# Antibody changes at the surface of a response regulator

The target is a DNA-binding response regulator from Micrococcales, possibly a single domain of it: MNPHLQLPALSERETEVLQQLGRGKSNAEIAHALHLAPGTVKIHLGSIMAKWDVRDRVQVVLLAAKAGLIRLS

The starting antibody Fv, numbered sequentially along each chain, is: VH: QVQLVESGGGVVQPGRSLRLSCAASGFTFSSYMMHWVRQTPDRGLEWVAIIGKRGIQTFYADSVKGRFTISRDNYKNTLYLQMNSLRAEDTAVYFCARDSTTIEIPYVLDYWGQGTLVTVSS VL: DIQMTQSPSTLSASVGDRVTITCRASQSIEDDLAWYQQKPGKAPKLLIYKASNLLTGVPSRFSGSGSGTEFTLTISGLQPDDFVTYYCLQTYASLTFGQGTKVEIK

Every structure and effect described here comes from computer prediction, not measurement.

## Around target A50 and D53

What happens with VH K53R and VH T102F? The pair is predicted to be advantageous and is carried forward. VH R53 keeps the lysine's contacts with target D53, adding a salt bridge to it and a hydrogen bond to the backbone of target A50. In CDR3, VH F102 rests against target M49 and A50, where threonine had no lasting contact. Either change could supply the gain.

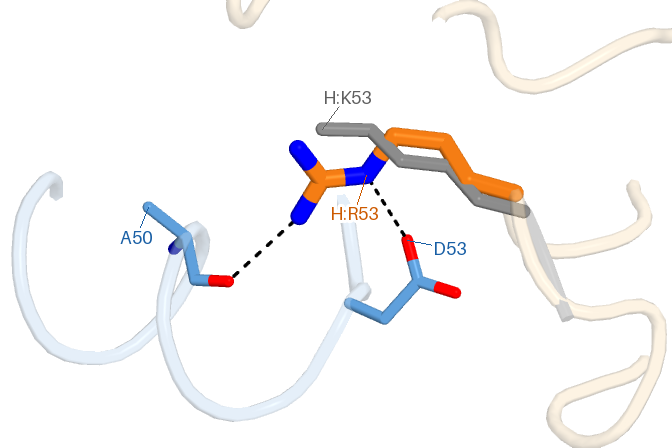
VH K53R is shown with target A50 and D53, with the old side chain gray, the new one orange and the target's residues blue. Only one of the repeated predictions is pictured each time, with dashes for its possible hydrogen bonds; the text counts only contacts that most of the models share.

## VL CDR3 and its neighbors

How does VH F59V fare with VL Y92W? This candidate scores far below the best design so far. In CDR2, VH F59 lay against target V54, Q59 and L62, while VL Y92 touched and hydrogen-bonded to target R57. The candidate has no reliable placement, so the new contacts are unknown.

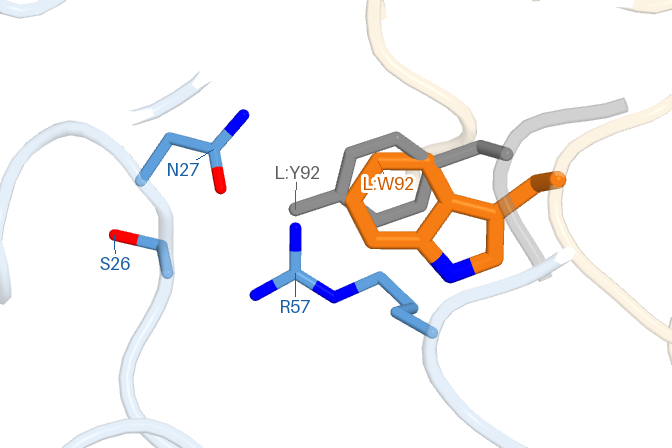
VL Y92W is shown near target S26, N27 and R57.

What about VL Y92W with VL S94Y? Predicted binding is greatly reduced. The changes replace the tyrosine at target R57 and enlarge a serine that made a backbone hydrogen bond to target D56. No dependable complex emerges to show why.

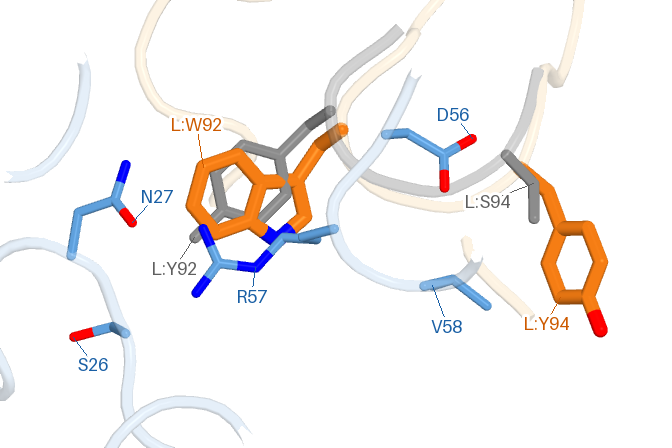
VL S94Y and Y92W, laid onto the earlier pose, appear with target N27, D56, R57 and V58.

Where do VH F102E, VL D32Q and VL S94V lead? The calculation strongly disfavors them and gives no clear binding mode. A charge replaces the ring at nonpolar target M49 and A50, the acid paired with target K42 turns neutral, and valine replaces the serine beside target D56. Any of these could contribute.

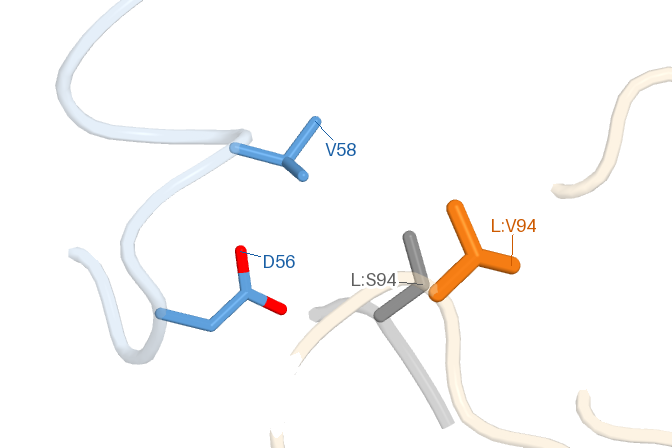
VL S94V, overlaid on the earlier pose, sits by target D56 and V58.

What comes of VH I103T, VH Y107S and VL Y92W? Predicted binding is improved, and all three are kept. VL W92 lies against target R57 without the tyrosine's hydrogen bond; a broad ring can suit arginine's flat, charged end. VH position 103 has no persistent contact before or after, and VH S107 only grazes target R55. VL E30 loses target N27, and VH F59 loses target L62. These contacts do not explain the gain, but tryptophan evidently fares differently in different company.

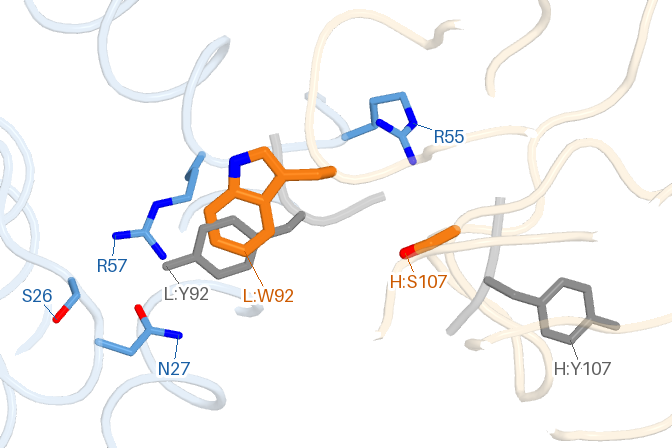
VL Y92W and VH Y107S are drawn with target N27, R55 and R57.

## Target R55 and the VH CDR2 flank

What do VH D99A and VL T91H do? They make a much poorer predicted binder, with no trustworthy pose. Both positions engaged target R55, VH D99 through a salt bridge and VL T91 through a backbone hydrogen bond. Alanine cannot pair with that charge, and histidine may crowd the site.

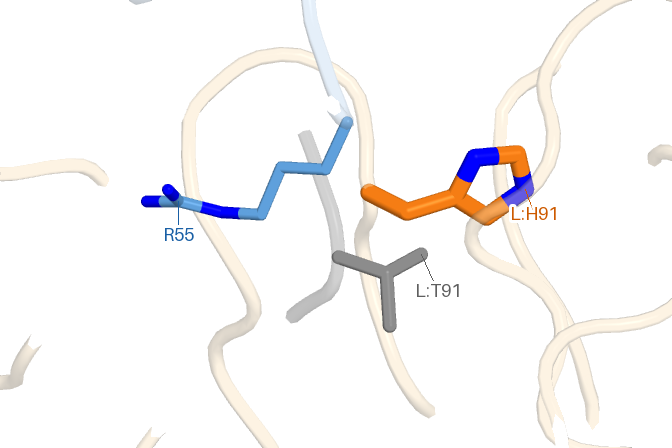
VL T91H is shown beside target R55.

How do VH R54K, VH Q57V and VL W92R compare? They score below the best design so far. VH K54 preserves the backbone hydrogen bond to target D53, but VH V57 keeps only target L63, giving up the glutamine's contacts with D53 and V54. VL R92 puts a positive charge near target R57 in place of a ring. Repulsion and lost packing plausibly outweigh the contact VH F59 regains with target L62.

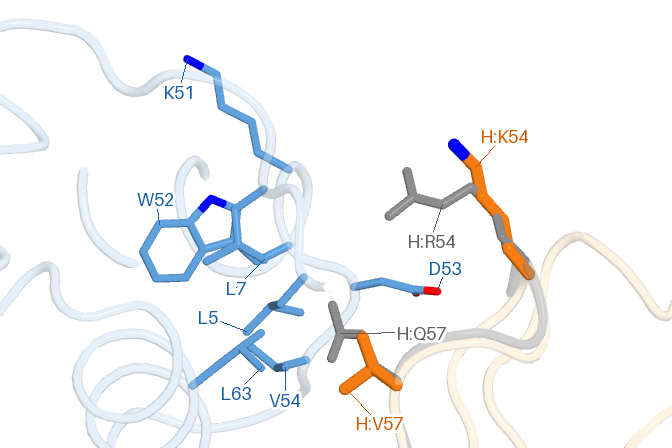
VH Q57V and R54K appear with target residues including D53, V54 and L63.

What follows from VH H35Y, F59K and F102N? The set is predicted to be very damaging. Tyrosine enlarges a residue at the fringe of target R55, while polar side chains replace the rings at target V54 and Q59 and at target M49 and A50. Lost nonpolar contact may matter, though the pose is too uncertain to tell.

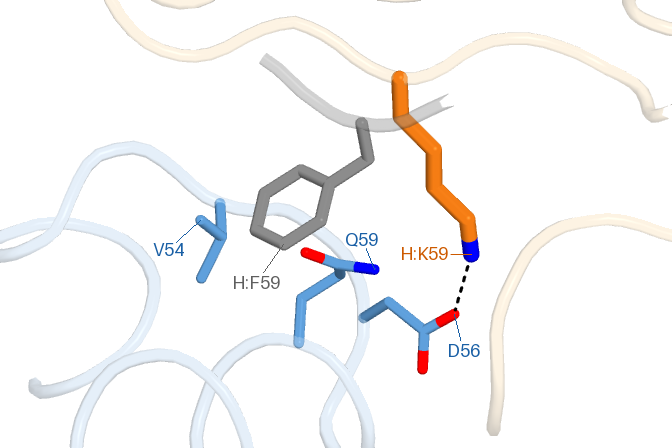
VH F59K is drawn with target V54, D56 and Q59.

What is the effect of VH Q57S with VH F59I? Predicted binding falls sharply. VH S57 still touches target D53 and gains a hydrogen bond to the backbone of target W52, but loses target V54 and L63. VH I59 keeps target Q59 and also loses V54. The new bond seems a poor trade for the coverage of this nonpolar patch.

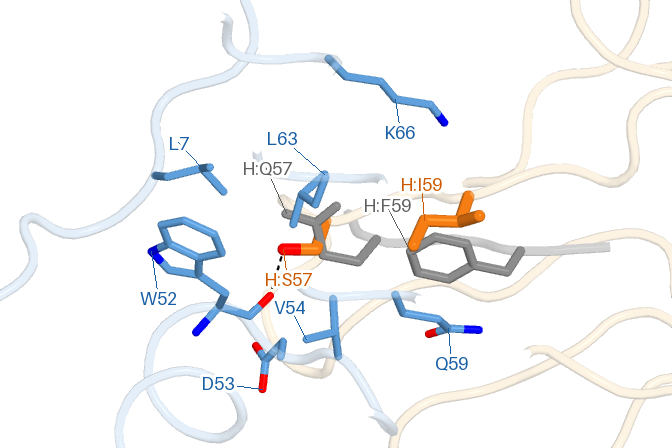
VH Q57S and F59I are shown with target residues including W52, D53, V54, Q59 and L63.

How does the design respond to VH F59N, VH S107Q and VL A93V? The combination is heavily disfavored by the calculation. It puts an amide in place of the ring at target V54 and Q59, lengthens a residue near target R55, and enlarges the alanine against target V58. Without a credible pose, the cause stays open.

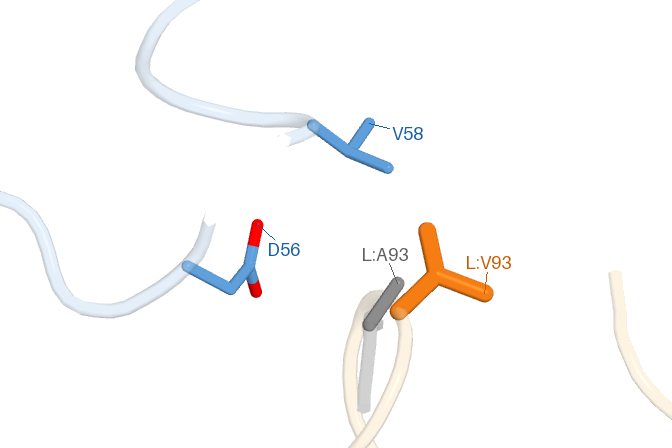
VL A93V, placed on the earlier pose, appears with target D56 and V58.

What results from VH I50L, G52A and R54M? The candidate scores far below the best design so far. VH L50 still meets target R55, VH A52 presses on the target D53 that glycine merely brushed, and VH M54 keeps the backbone bond to D53. VH M33 also gains contact with target D53, and VH T101 a hydrogen bond to target R55. The contacts do not account for the drop, though removing a positive charge near acidic D53 might contribute.

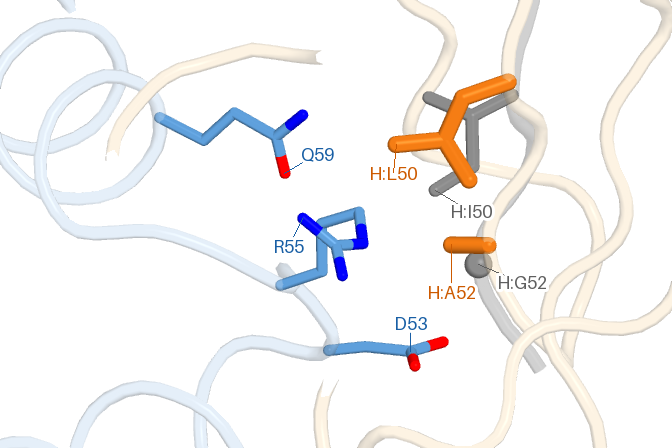
VH I50L and G52A are drawn with target D53, R55 and Q59.

## From target Q59 to M49

What happens when VH F59V joins VL S94Y? This is a better predicted binder, and both changes stay. VH V59 keeps target Q59 but gives up V54. Where serine hardly reached target D56, VL Y94 makes a backbone hydrogen bond to it, lies against target V58 and Q59, and hydrogen-bonds to Q59. Each change scored poorly earlier, apart and on a different background, so the smaller valine may be making room for the tyrosine.

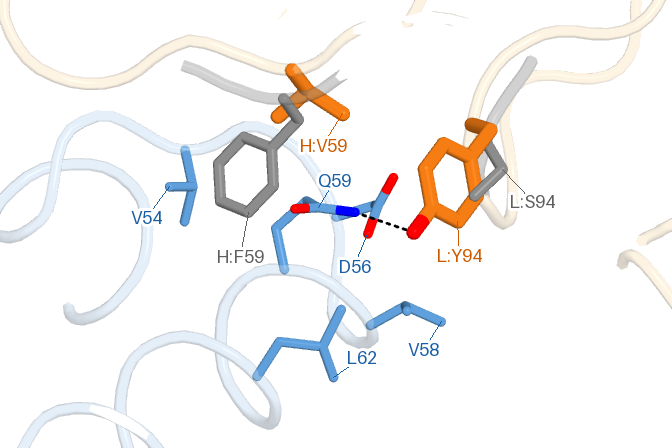
VL S94Y and VH F59V appear with target V54, D56, V58, Q59 and L62.

What do VH R53Y and D99G bring? They are predicted to be severely damaging, and no reliable complex forms in the model. The arginine formed a salt bridge with target D53, and the aspartate one with target R55. Neither replacement is charged, which probably explains the loss.

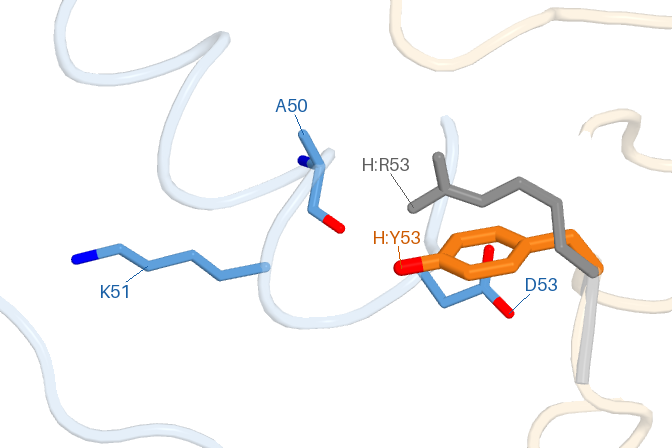
VH R53Y, set onto the earlier pose, is shown with target A50, K51 and D53.

How do VL T91S, Y94F and L95D fare? Predicted binding is reduced. VL S91 loses the backbone hydrogen bond to target R55. VL F94 keeps target V58 and makes backbone bonds to target R55 and D56, but, lacking a hydroxyl, no longer engages target Q59. VL D95 trades leucine's packing on target R55 for a salt bridge, which apparently does not offset the losses.

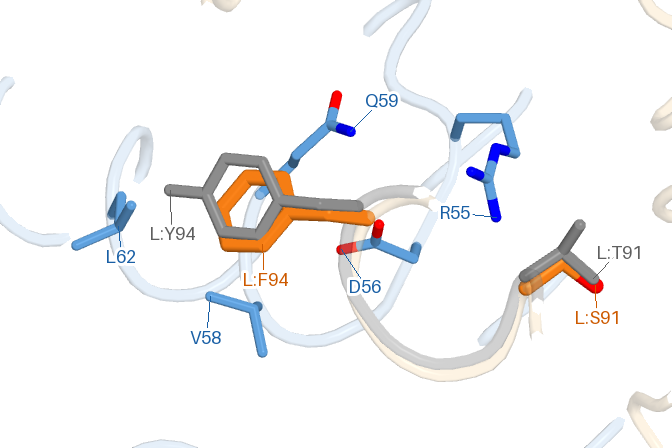
VL Y94F and T91S are drawn with target R55, D56, V58 and Q59.

What about VH I56V with VH F102L? The pair scores far below the best design so far. VH position 56 has no stable target contact either way. VH L102 keeps target A50 but loses M49, while VH M33 gains target D53. The missing ring is the likelier cause, although the changes are not separated.

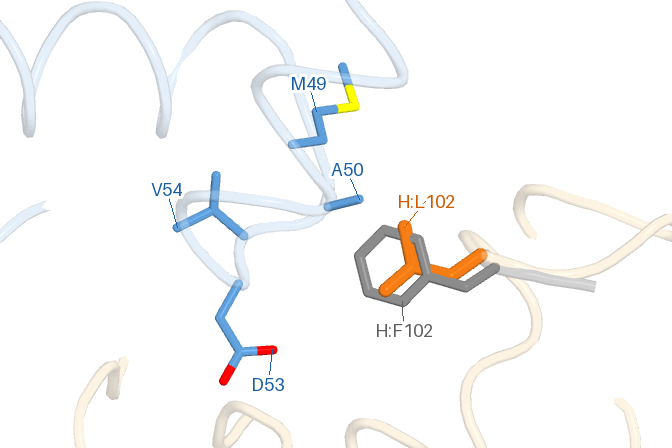
VH F102L is shown with target M49, A50, D53 and V54.

## What the target wants

The best design overall carries VH K53R, F59V, T102F, I103T and Y107S with VL Y92W and S94Y. It scores far above the start, and its predicted interface is moderately confident.

Its sequence is: VH: QVQLVESGGGVVQPGRSLRLSCAASGFTFSSYMMHWVRQTPDRGLEWVAIIGRRGIQTVYADSVKGRFTISRDNYKNTLYLQMNSLRAEDTAVYFCARDSTFTEIPSVLDYWGQGTLVTVSS VL: DIQMTQSPSTLSASVGDRVTITCRASQSIEDDLAWYQQKPGKAPKLLIYKASNLLTGVPSRFSGSGSGTEFTLTISGLQPDDFVTYYCLQTWAYLTFGQGTKVEIK

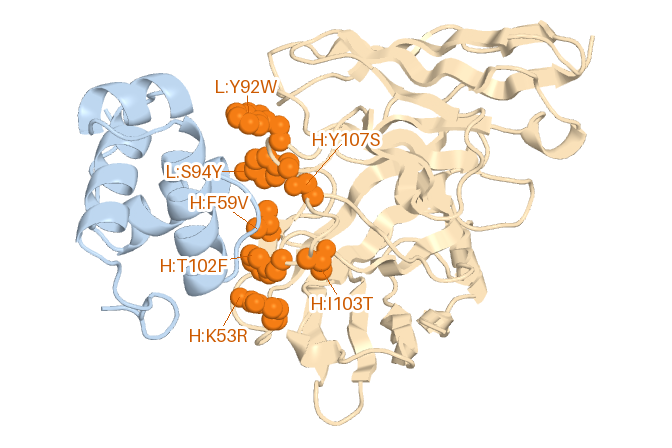
The final complex shows the target in pale blue, the binder in pale orange and the changed side chains as orange spheres.

The predictions favor complementary charges at the center: arginine at VH 53 for target D53, and aspartate at VH 99 for target R55. VH M33, I50 and T101 and VL L95 pack around R55, and VL T91 adds a backbone hydrogen bond.

Around that center, they favor aromatic side chains: VH F102 on target M49 and A50, VL W92 on target R57, and VL Y94 on target V58 and Q59, paired with the smaller VH V59. Glutamine at VH 57 spans target D53, V54 and L63.

They disfavor combinations that remove the central salt bridges, shorten VH 57, replace the VH 102 ring or put a positive charge beside target R57. Since every candidate combines changes, these preferences are inferences, and a residue disfavored in one setting can be favored in another.